Mutating a minibinder against a YbgC/FadM thioesterase

Our target is a bacterial YbgC/FadM family acyl-CoA thioesterase.

Target sequence: MYRVRIYYKDTDMGGVVYYGNYLRFFEAARTEFLRDLGADLTRWMKEGITFVVVRAEVDYLASARYDDLLAVETTCAALSGARFDLSYRVVREGDGRLMVTGMTRMAAVGRTGRPVRIPEEVRKALEEAMGDR

Starting minibinder sequence: GVILETEVILRRGDKTLEFIIPYFPDDDDDDEYEVKAKVSLNGKPPKEFKAKRKPGLAYEIVNDGDLMDFVYEFDEEDREEAERILREFFRR

The two are predicted to dock like this:
Amino acid sequence: MYRVRIYYKDTDMGGVVYYGNYLRFFEAARTEFLRDLGADLTRWMKEGITFVVVRAEVDYLASARYDDLLAVETTCAALSGARFDLSYRVVREGDGRLMVTGMTRMAAVGRTGRPVRIPEEVRKALEEAMGDR
Amino acid sequence: GVILETEVILRRGDKTLEFIIPYFPDDDDDDEYEVKAKVSLNGKPPKEFKAKRKPGLAYEIVNDGDLMDFVYEFDEEDREEAERILREFFRR
Repeated sequence: MYRVRIYYKDTDMGGVVYYGNYLRFFEAARTEFLRDLGADLTRWMKEGITFVVVRAEVDYLASARYDDLLAVETTCAALSGARFDLSYRVVREGDGRLMVTGMTRMAAVGRTGRPVRIPEEVRKALEEAMGDR
Repeated sequence: GVILETEVILRRGDKTLEFIIPYFPDDDDDDEYEVKAKVSLNGKPPKEFKAKRKPGLAYEIVNDGDLMDFVYEFDEEDREEAERILREFFRR
């Protein structure tokens, strides 16, 4: 579970989180999700495999403000040979309010930008996460 | 090299902001580079604009002070709404 406290640097002048920041929150949450599954993305980058976002969708349901504590729940919703879809739910701690939902479609690519298969170690981790649900 | 595209769809209430942003994996020197991106507001035909992109997520595209250049690519009747939406989504 990735948690983020909202500070002034995250907000506009009215104290509302810039909506674009949620894509950063998704990126951090996805990194921790994969790390918890034993999949270290930095290793694969050194081996010439990059995981890129080819699609992101975000639905903003409620505005978060300075000093809110947000929990980002990440799940794997789909998996194929070169792609996997992650779903995100951003819930405010304290009152449990659902603030934001989203998805990212991830693709594994080589150094030339061509699709490559998801590394077996990562694939197995994602399959196990999907099977537990 | 091969060009990838990232499609970003952001929805709030009855507003939808869509971006289609090229990604160049061979240009990974960490500095910003210039891309031709497309932006669509509320399903209207997309407009092309020059944007600066860092490697990584698309949310960094607008943050560095060229917001009004993006706004002026929209038809005049849409500019006030476009500016308002873009300022809500991106820092300054």

All structures and binding effects here are computed, and would need experiments to confirm them.

1. We take the starting binder as the baseline and begin with Y59L+F90V+R92K. Its Tyr59, in the first helix, rests against target Leu23 and Arg24, while its Phe90 and Arg92 make no lasting contact. Carrying these mutations, the binder is predicted to bind much like the baseline, so we leave them behind. The leucine still reaches target Leu23 but not Arg24, which suggests the tyrosine ring is dispensable.

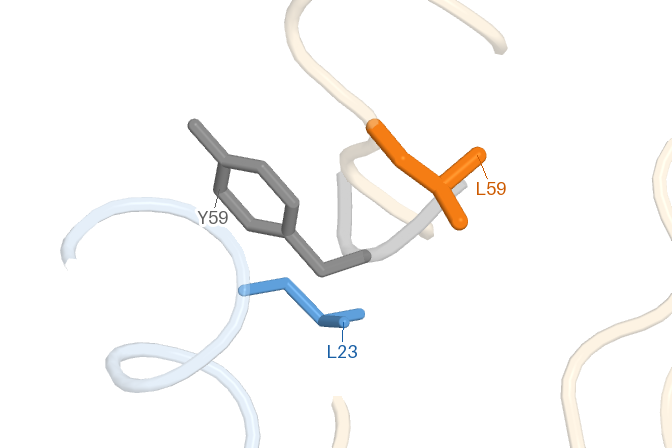
Y59L beside target Leu23, with the old binder overlaid on the new pose, the old side chain gray, the new one orange and the target blue. Only one of the repeated predictions is pictured each time, with dashes for its possible hydrogen bonds; the discussion ignores those that don't recur across predictions.

2. Next comes L10S+L57W+R91W. Binder Leu10, in the first strand, lies against target Val58 and Tyr60; binder Leu57 meets target Val53, and binder Arg91 meets target Tyr18. The combination is predicted to be strongly unfavorable for binding, and no reliable pose emerges. Losing a hydrophobic strand contact or crowding in a tryptophan could be responsible, but we cannot separate the effects.

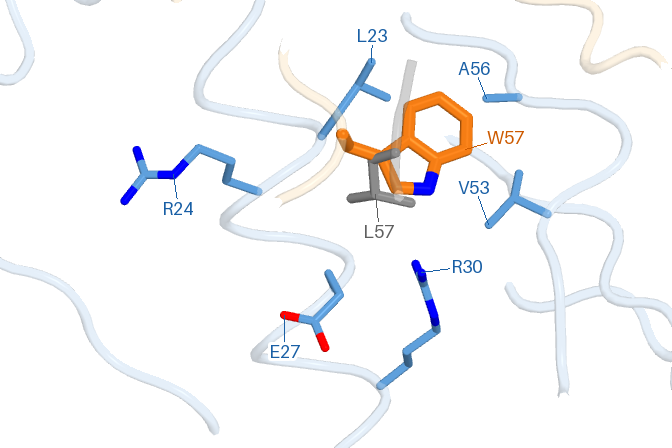
L57W among target Leu23, Arg24, Glu27, Arg30, Val53 and Ala56.

3. Now consider E7N+Y59F+F89G. Binder Glu7 pairs its backbone with target Val54 and Ala56 and forms a salt bridge to Arg55. Binder Tyr59 touches target Leu23 and Arg24, and binder Phe89 touches target Tyr19 and Tyr60. The modelled grip neither tightens nor loosens appreciably. Backbone pairing survives, but the salt bridge and those ring contacts go. The pose shifts, bringing binder Ile85 onto target Tyr19 and binder Phe90 onto target Leu23, perhaps in compensation.

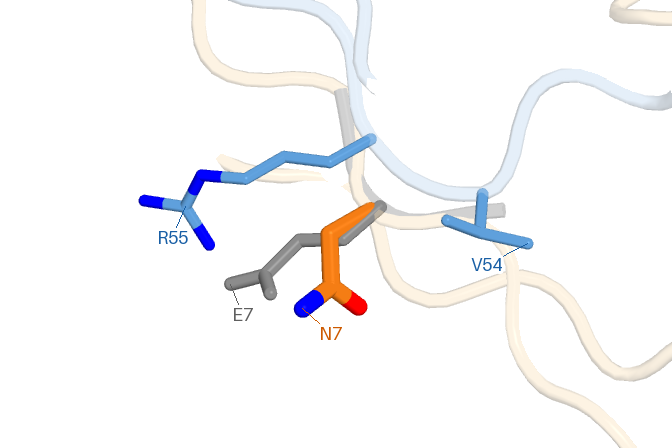
E7N beside target Val54 and Arg55.

4. E7D+D26E+R91E shortens the partner of target Arg55 and changes two binder loop residues: Asp26, which grazes target Arg111, and Arg91, which leans on target Tyr18. If we engineer these in, the target is expected to find an essentially unchanged partner. Aspartate keeps the salt bridge and backbone bonds. Both loop contacts disappear, so they probably contribute little.

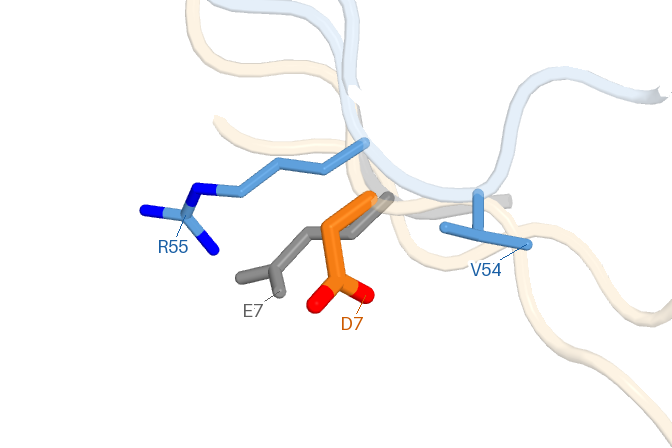
E7D beside target Val54 and Arg55.

5. R11F replaces a strand arginine that forms salt bridges with target Glu57 and Asp59 and backbone hydrogen bonds with target Val58 and Tyr60. Carrying R11F, the binder is predicted to bind far worse than the baseline. It cannot be placed with confidence, plausibly because a rigid, nonpolar ring suits this acidic patch poorly.

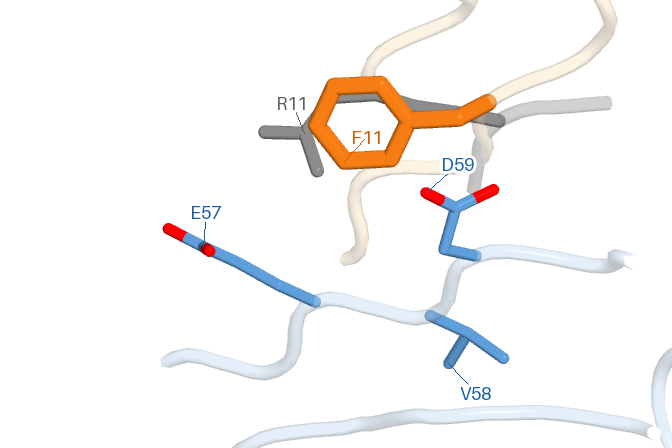
R11F with target Glu57, Val58 and Asp59.

6. Here we take E7D alone, at the strand position facing target Arg55. The mutation is computed to be about neutral for binding. The salt bridge and backbone pairing persist, and binder Thr6 picks up target Val54. Apparently either length of acidic side chain will serve.

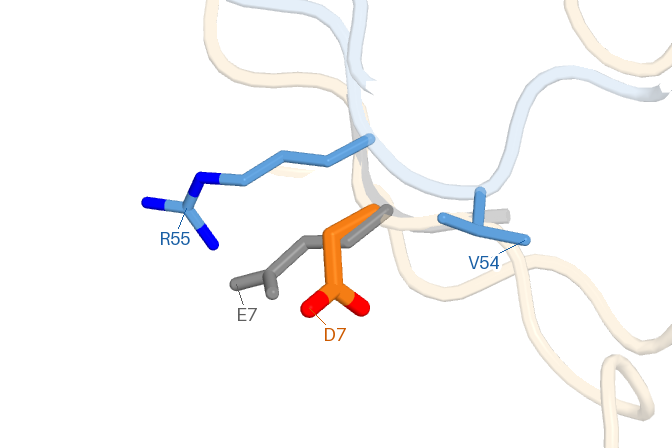
E7D on its own, with target Val54 and Arg55.

7. E7A+V8T+E88N again changes the partner of target Arg55. Binder Val8 only brushes target Leu23 and Ala56, as binder Glu88 does target Tyr18 and Tyr19. The predicted grip loosens. Alanine keeps just the backbone bonds, threonine stays in light contact, and asparagine hydrogen-bonds to target Asp12 and rests on Tyr18. The lost salt bridge is an incomplete explanation, since design 3 tolerates that loss; polarity at binder position 8 may contribute.

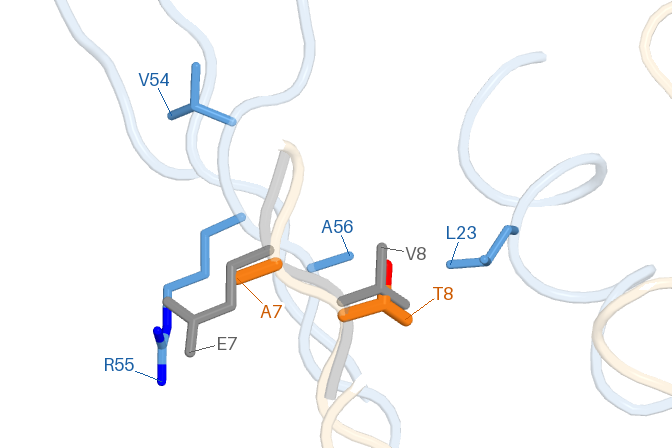
E7A+V8T with target Leu23, Val54, Arg55 and Ala56.

8. R91N alters the binder's tail where it lies against target Tyr18. With this mutation built in, the target is expected to find much the same partner. Asparagine retains that contact, reaches target Asp12 and hydrogen-bonds to the backbone of target Val17. New polar contacts may merely repay the cost of displacing water.

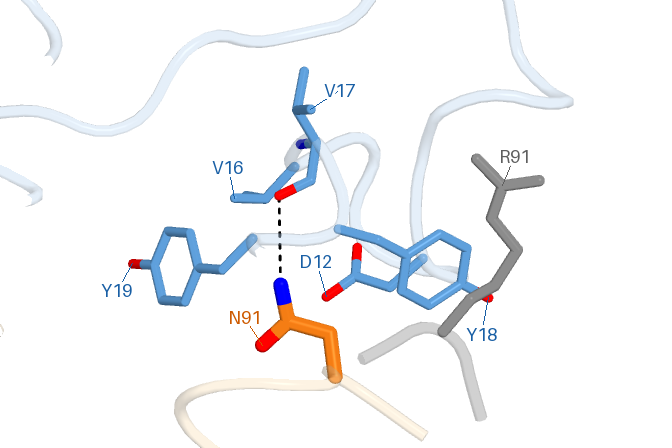
R91N with target Asp12, Val16, Val17, Tyr18 and Tyr19, the old binder overlaid on the new pose.

9. R11Q returns us to the arginine that bridges target Glu57 and Asp59. Carrying glutamine there, the binder is predicted to bind like the baseline, which is still our starting sequence. The salt bridges vanish while the backbone bonds hold. Set beside design 5, this suggests that charge is optional here, provided the side chain stays polar and flexible.

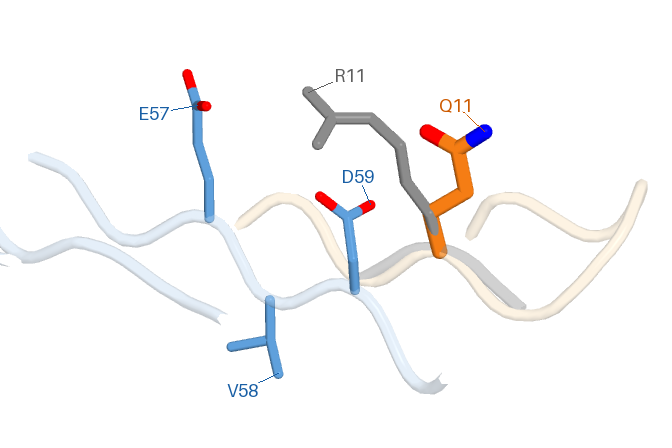
R11Q with target Glu57, Val58 and Asp59.

10. Now take L4Q+D64K+D66G. Binder Leu4 skims target Val52, Val109 and Gly113; binder Asp64, in the first helix, and Asp66, in the following loop, have no steady partners. The set is predicted to be favorable for binding and becomes the baseline. The pose shifts: binder Thr6 moves from target Val53 to Val54, binder Val62 covers target Val53, and binder Asn63 meets target Glu27. The glutamine holds no contact, and the lysine just reaches target Arg24. Less negative charge or a more flexible loop may let the helix settle, though no mutation is tested alone.

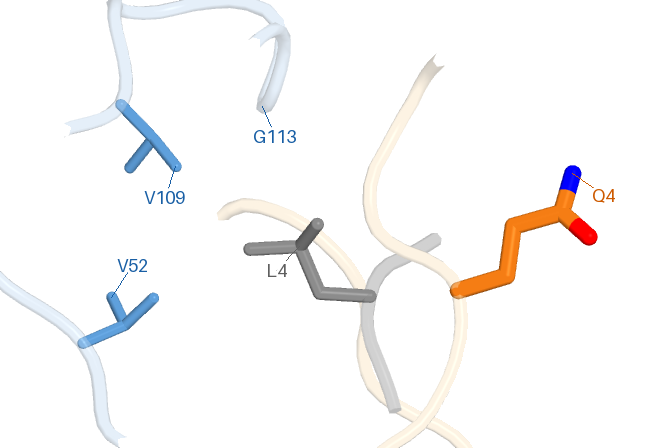
L4Q with target Val52, Val109 and Gly113.

11. On this new baseline, V8I enlarges a strand residue that lightly touches target Ala56. The modelled grip tightens, and we carry the mutation forward too. Isoleucine touches that alanine just as lightly, while binder Ile3 leaves target Val109 and binder Tyr23 leaves target Val52. The contacts do not explain the gain; perhaps the larger side chain supports the strand better.

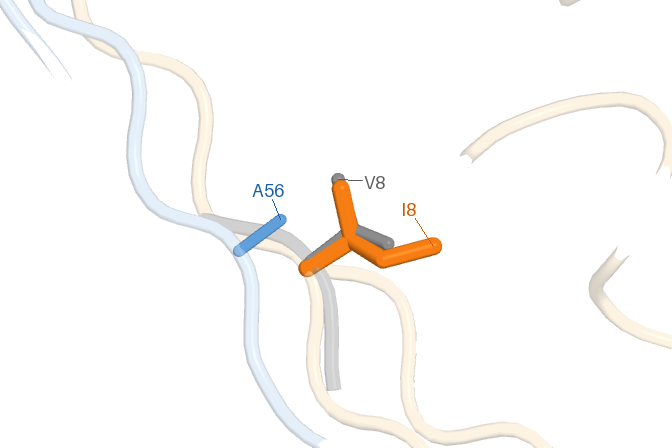
V8I beside target Ala56.

12. F24Y+D69E+E81Q changes a loop and the second and third helices, all at positions without lasting target contact. If these go in, the target is predicted to find a far looser partner. The new residues make no steady contact either, but binder Asn63 loses target Glu27 and binder Tyr23 regains target Val52. The damage appears to be indirect.

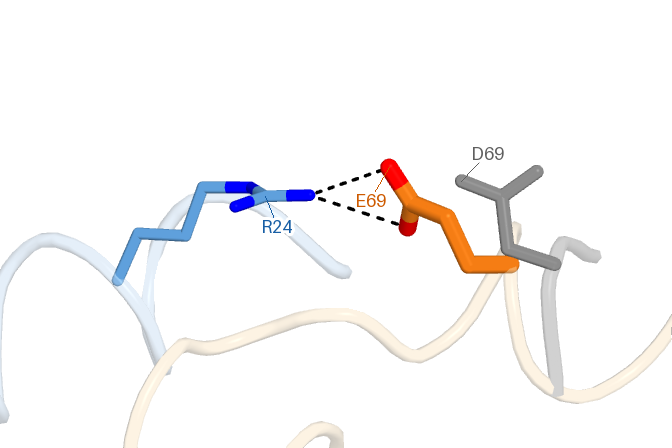
D69E with target Arg24.

13. D69E now stands alone, in the second helix and out of steady reach of the target. Carrying it, the binder is predicted to bind far worse than the baseline. Glutamate finds no partner, yet the pose shifts: binder Thr6, Val62 and Asn63 lose target Val54, Val53 and Glu27, respectively, while the binder's amino terminus gains target Val109 and Gly113. One extra methylene is enough, possibly because it disturbs how the binder's helices sit.

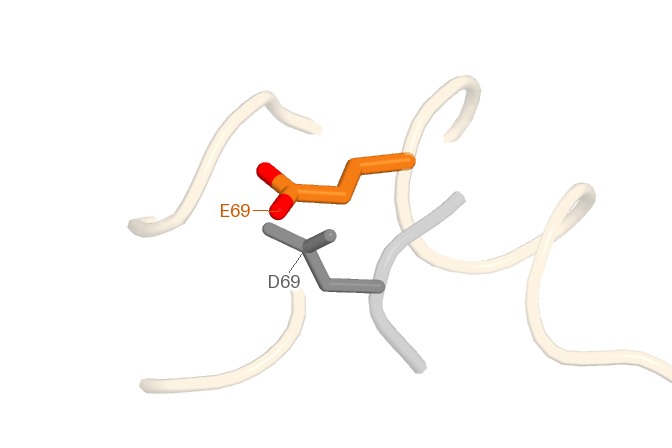
D69E, with no target residue near enough to draw.

14. K38I lies in the binder's third strand, where lysine has no regular target partner. The mutation is computed to be unfavorable for binding. Isoleucine has no partner either, and binder Tyr23 returns to target Val52, which leaves the loss unexplained.

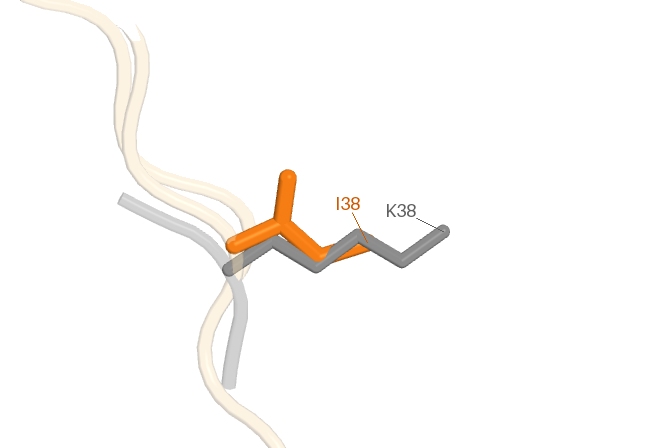
K38I, with no target residue close by.

15. With I9A+Y23H+R92A, we visit three regions. Binder Ile9 pairs with the backbone of target Ala56 and Val58 and leans on Glu57. In this baseline, binder Tyr23 hydrogen-bonds to target Gly113, and binder Arg92 forms a salt bridge with target Asp12 and touches Val16. The predicted grip loosens. Of those interactions, only the backbone pairing remains, and binder Ile3 replaces Pro25 at target Gly113. Any of the lost side-chain contacts could matter.

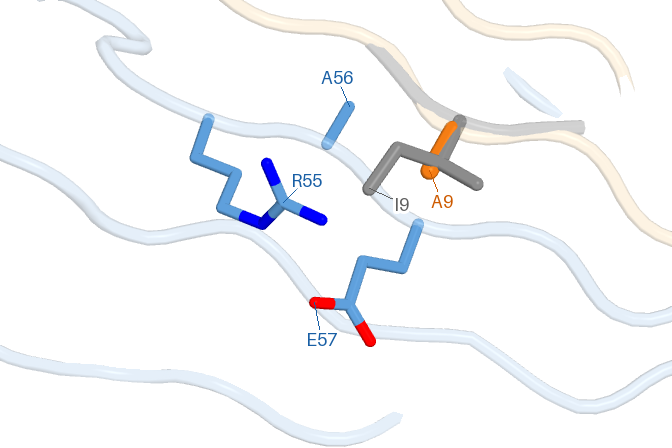
I9A with target Arg55, Ala56 and Glu57.

16. In D69E+L86F+F90A, only binder Phe90 starts with a steady contact, on target Tyr19. With these mutations, the target is expected to find a much looser partner. Alanine still touches that tyrosine, but the pose shifts and sheds the same contacts as in design 13. D69E could account for this by itself, so we learn little about its companions.

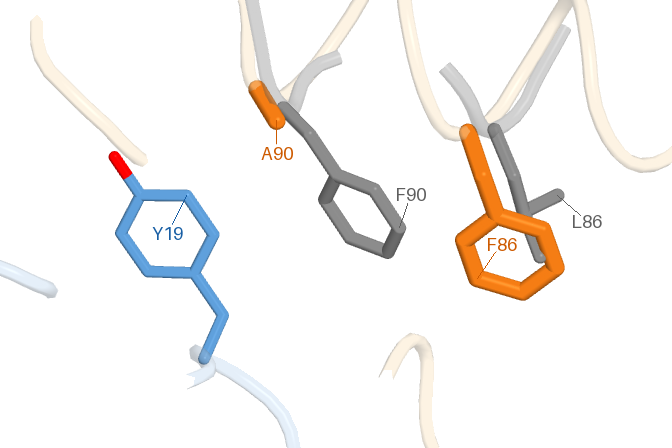
L86F+F90A with target Tyr19.

17. Next is R12L+D26Q+L67Y. Binder Arg12 lies along target Tyr19 and Tyr60, binder Asp26 shares a backbone hydrogen bond with target Thr112, and binder Leu67 sits on target Gly20. Carrying this set, the binder is predicted to bind far worse than the baseline. Leucine keeps only target Tyr60, glutamine disengages, and the new tyrosine lands on target Tyr19. The pose shifts, with the same losses elsewhere as in design 13. Perhaps a ring cannot fit over the glycine, but no single cause is isolated.

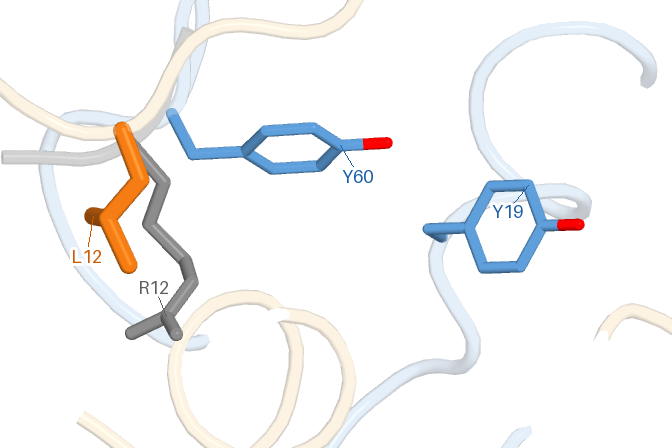
R12L with target Tyr19 and Tyr60.

18. E5Q+E7Y+Y23W changes binder Glu5, which grazes target Val54, along with the partners of target Arg55 and Gly113. The combination is predicted to be unfavorable for binding. Glutamine stays in light contact; tyrosine keeps the backbone pairing and rests on target Arg55 without a salt bridge; tryptophan trades target Gly113 for Val52. The new packing may not repay the lost polar interactions.

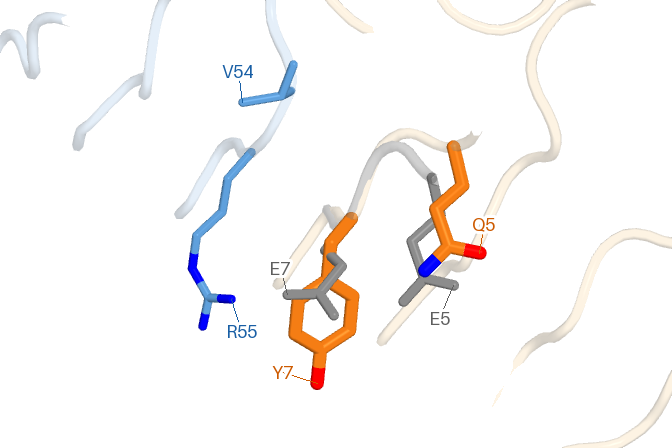
E5Q+E7Y with target Val54 and Arg55.

19. V71I enlarges a second-helix residue that has no persistent target contact. The modelled grip loosens. Isoleucine also stays off the target, but binder Thr6 loses target Val54, while binder Val2 and Ile3 gain target Arg114 and Val109. Added bulk may disturb the binder's own packing.

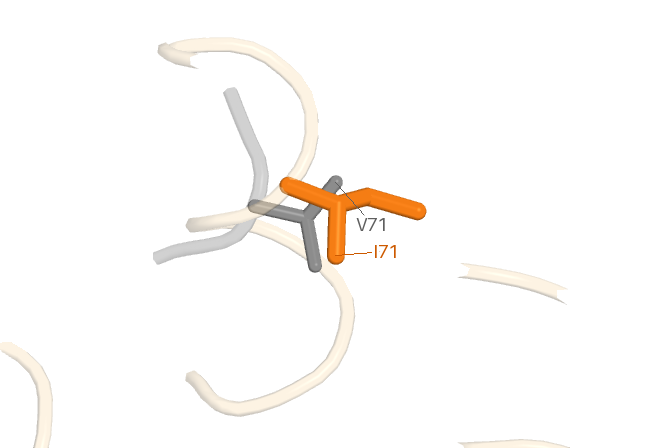
V71I, with no target residue in drawing range.

The best overall is design 11, which carries L4Q+V8I+D64K+D66G. It is predicted to bind far better than the start, with a confidently modelled interface.

Final sequence: GVIQETEIILRRGDKTLEFIIPYFPDDDDDDEYEVKAKVSLNGKPPKEFKAKRKPGLAYEIVNKGGLMDFVYEFDEEDREEAERILREFFRR

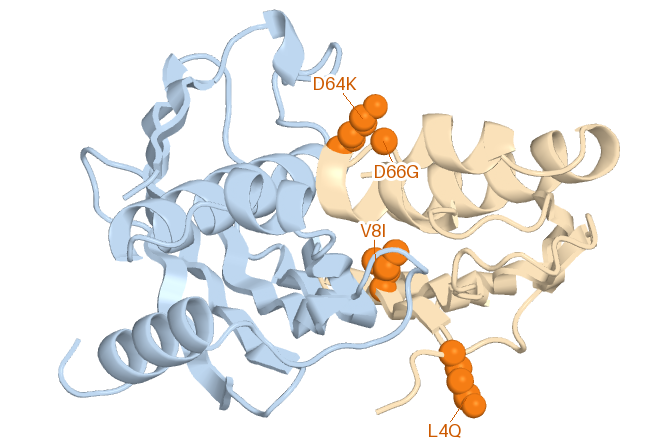
The final complex, with the target pale blue, the binder pale orange and the mutated side chains as orange spheres.

So what does this target want? The predictions favor a binder strand whose positions 7, 9 and 11 pair with the target backbone from Val54 to Tyr60. Either acid suits position 7, opposite target Arg55. Position 8 does better with isoleucine than valine, and position 11 accepts arginine or glutamine, but not phenylalanine, beside target Glu57 and Asp59. The binder's hydrophobic Ile9 and Leu10 and its long Arg12 look worth keeping, though we see them replaced only alongside other mutations.

Around that strand, the favored pose puts binder Thr6 and Val62 on target Val54 and Val53, and polar binder Asn63 against target Glu27 and Arg30. The binder's hydrophobic Leu67, Phe89 and Phe90 cover target Gly20, Tyr60 and Tyr19, respectively. Binder Tyr23 hydrogen-bonds to target Gly113, and binder Asp27 and Arg92 offer complementary charges to target Arg114 and Asp12.

Away from the contact surface, the predictions argue against K38I, V71I and especially D69E, so even a conservative mutation that never touches the target deserves a check on what it does to the whole pose.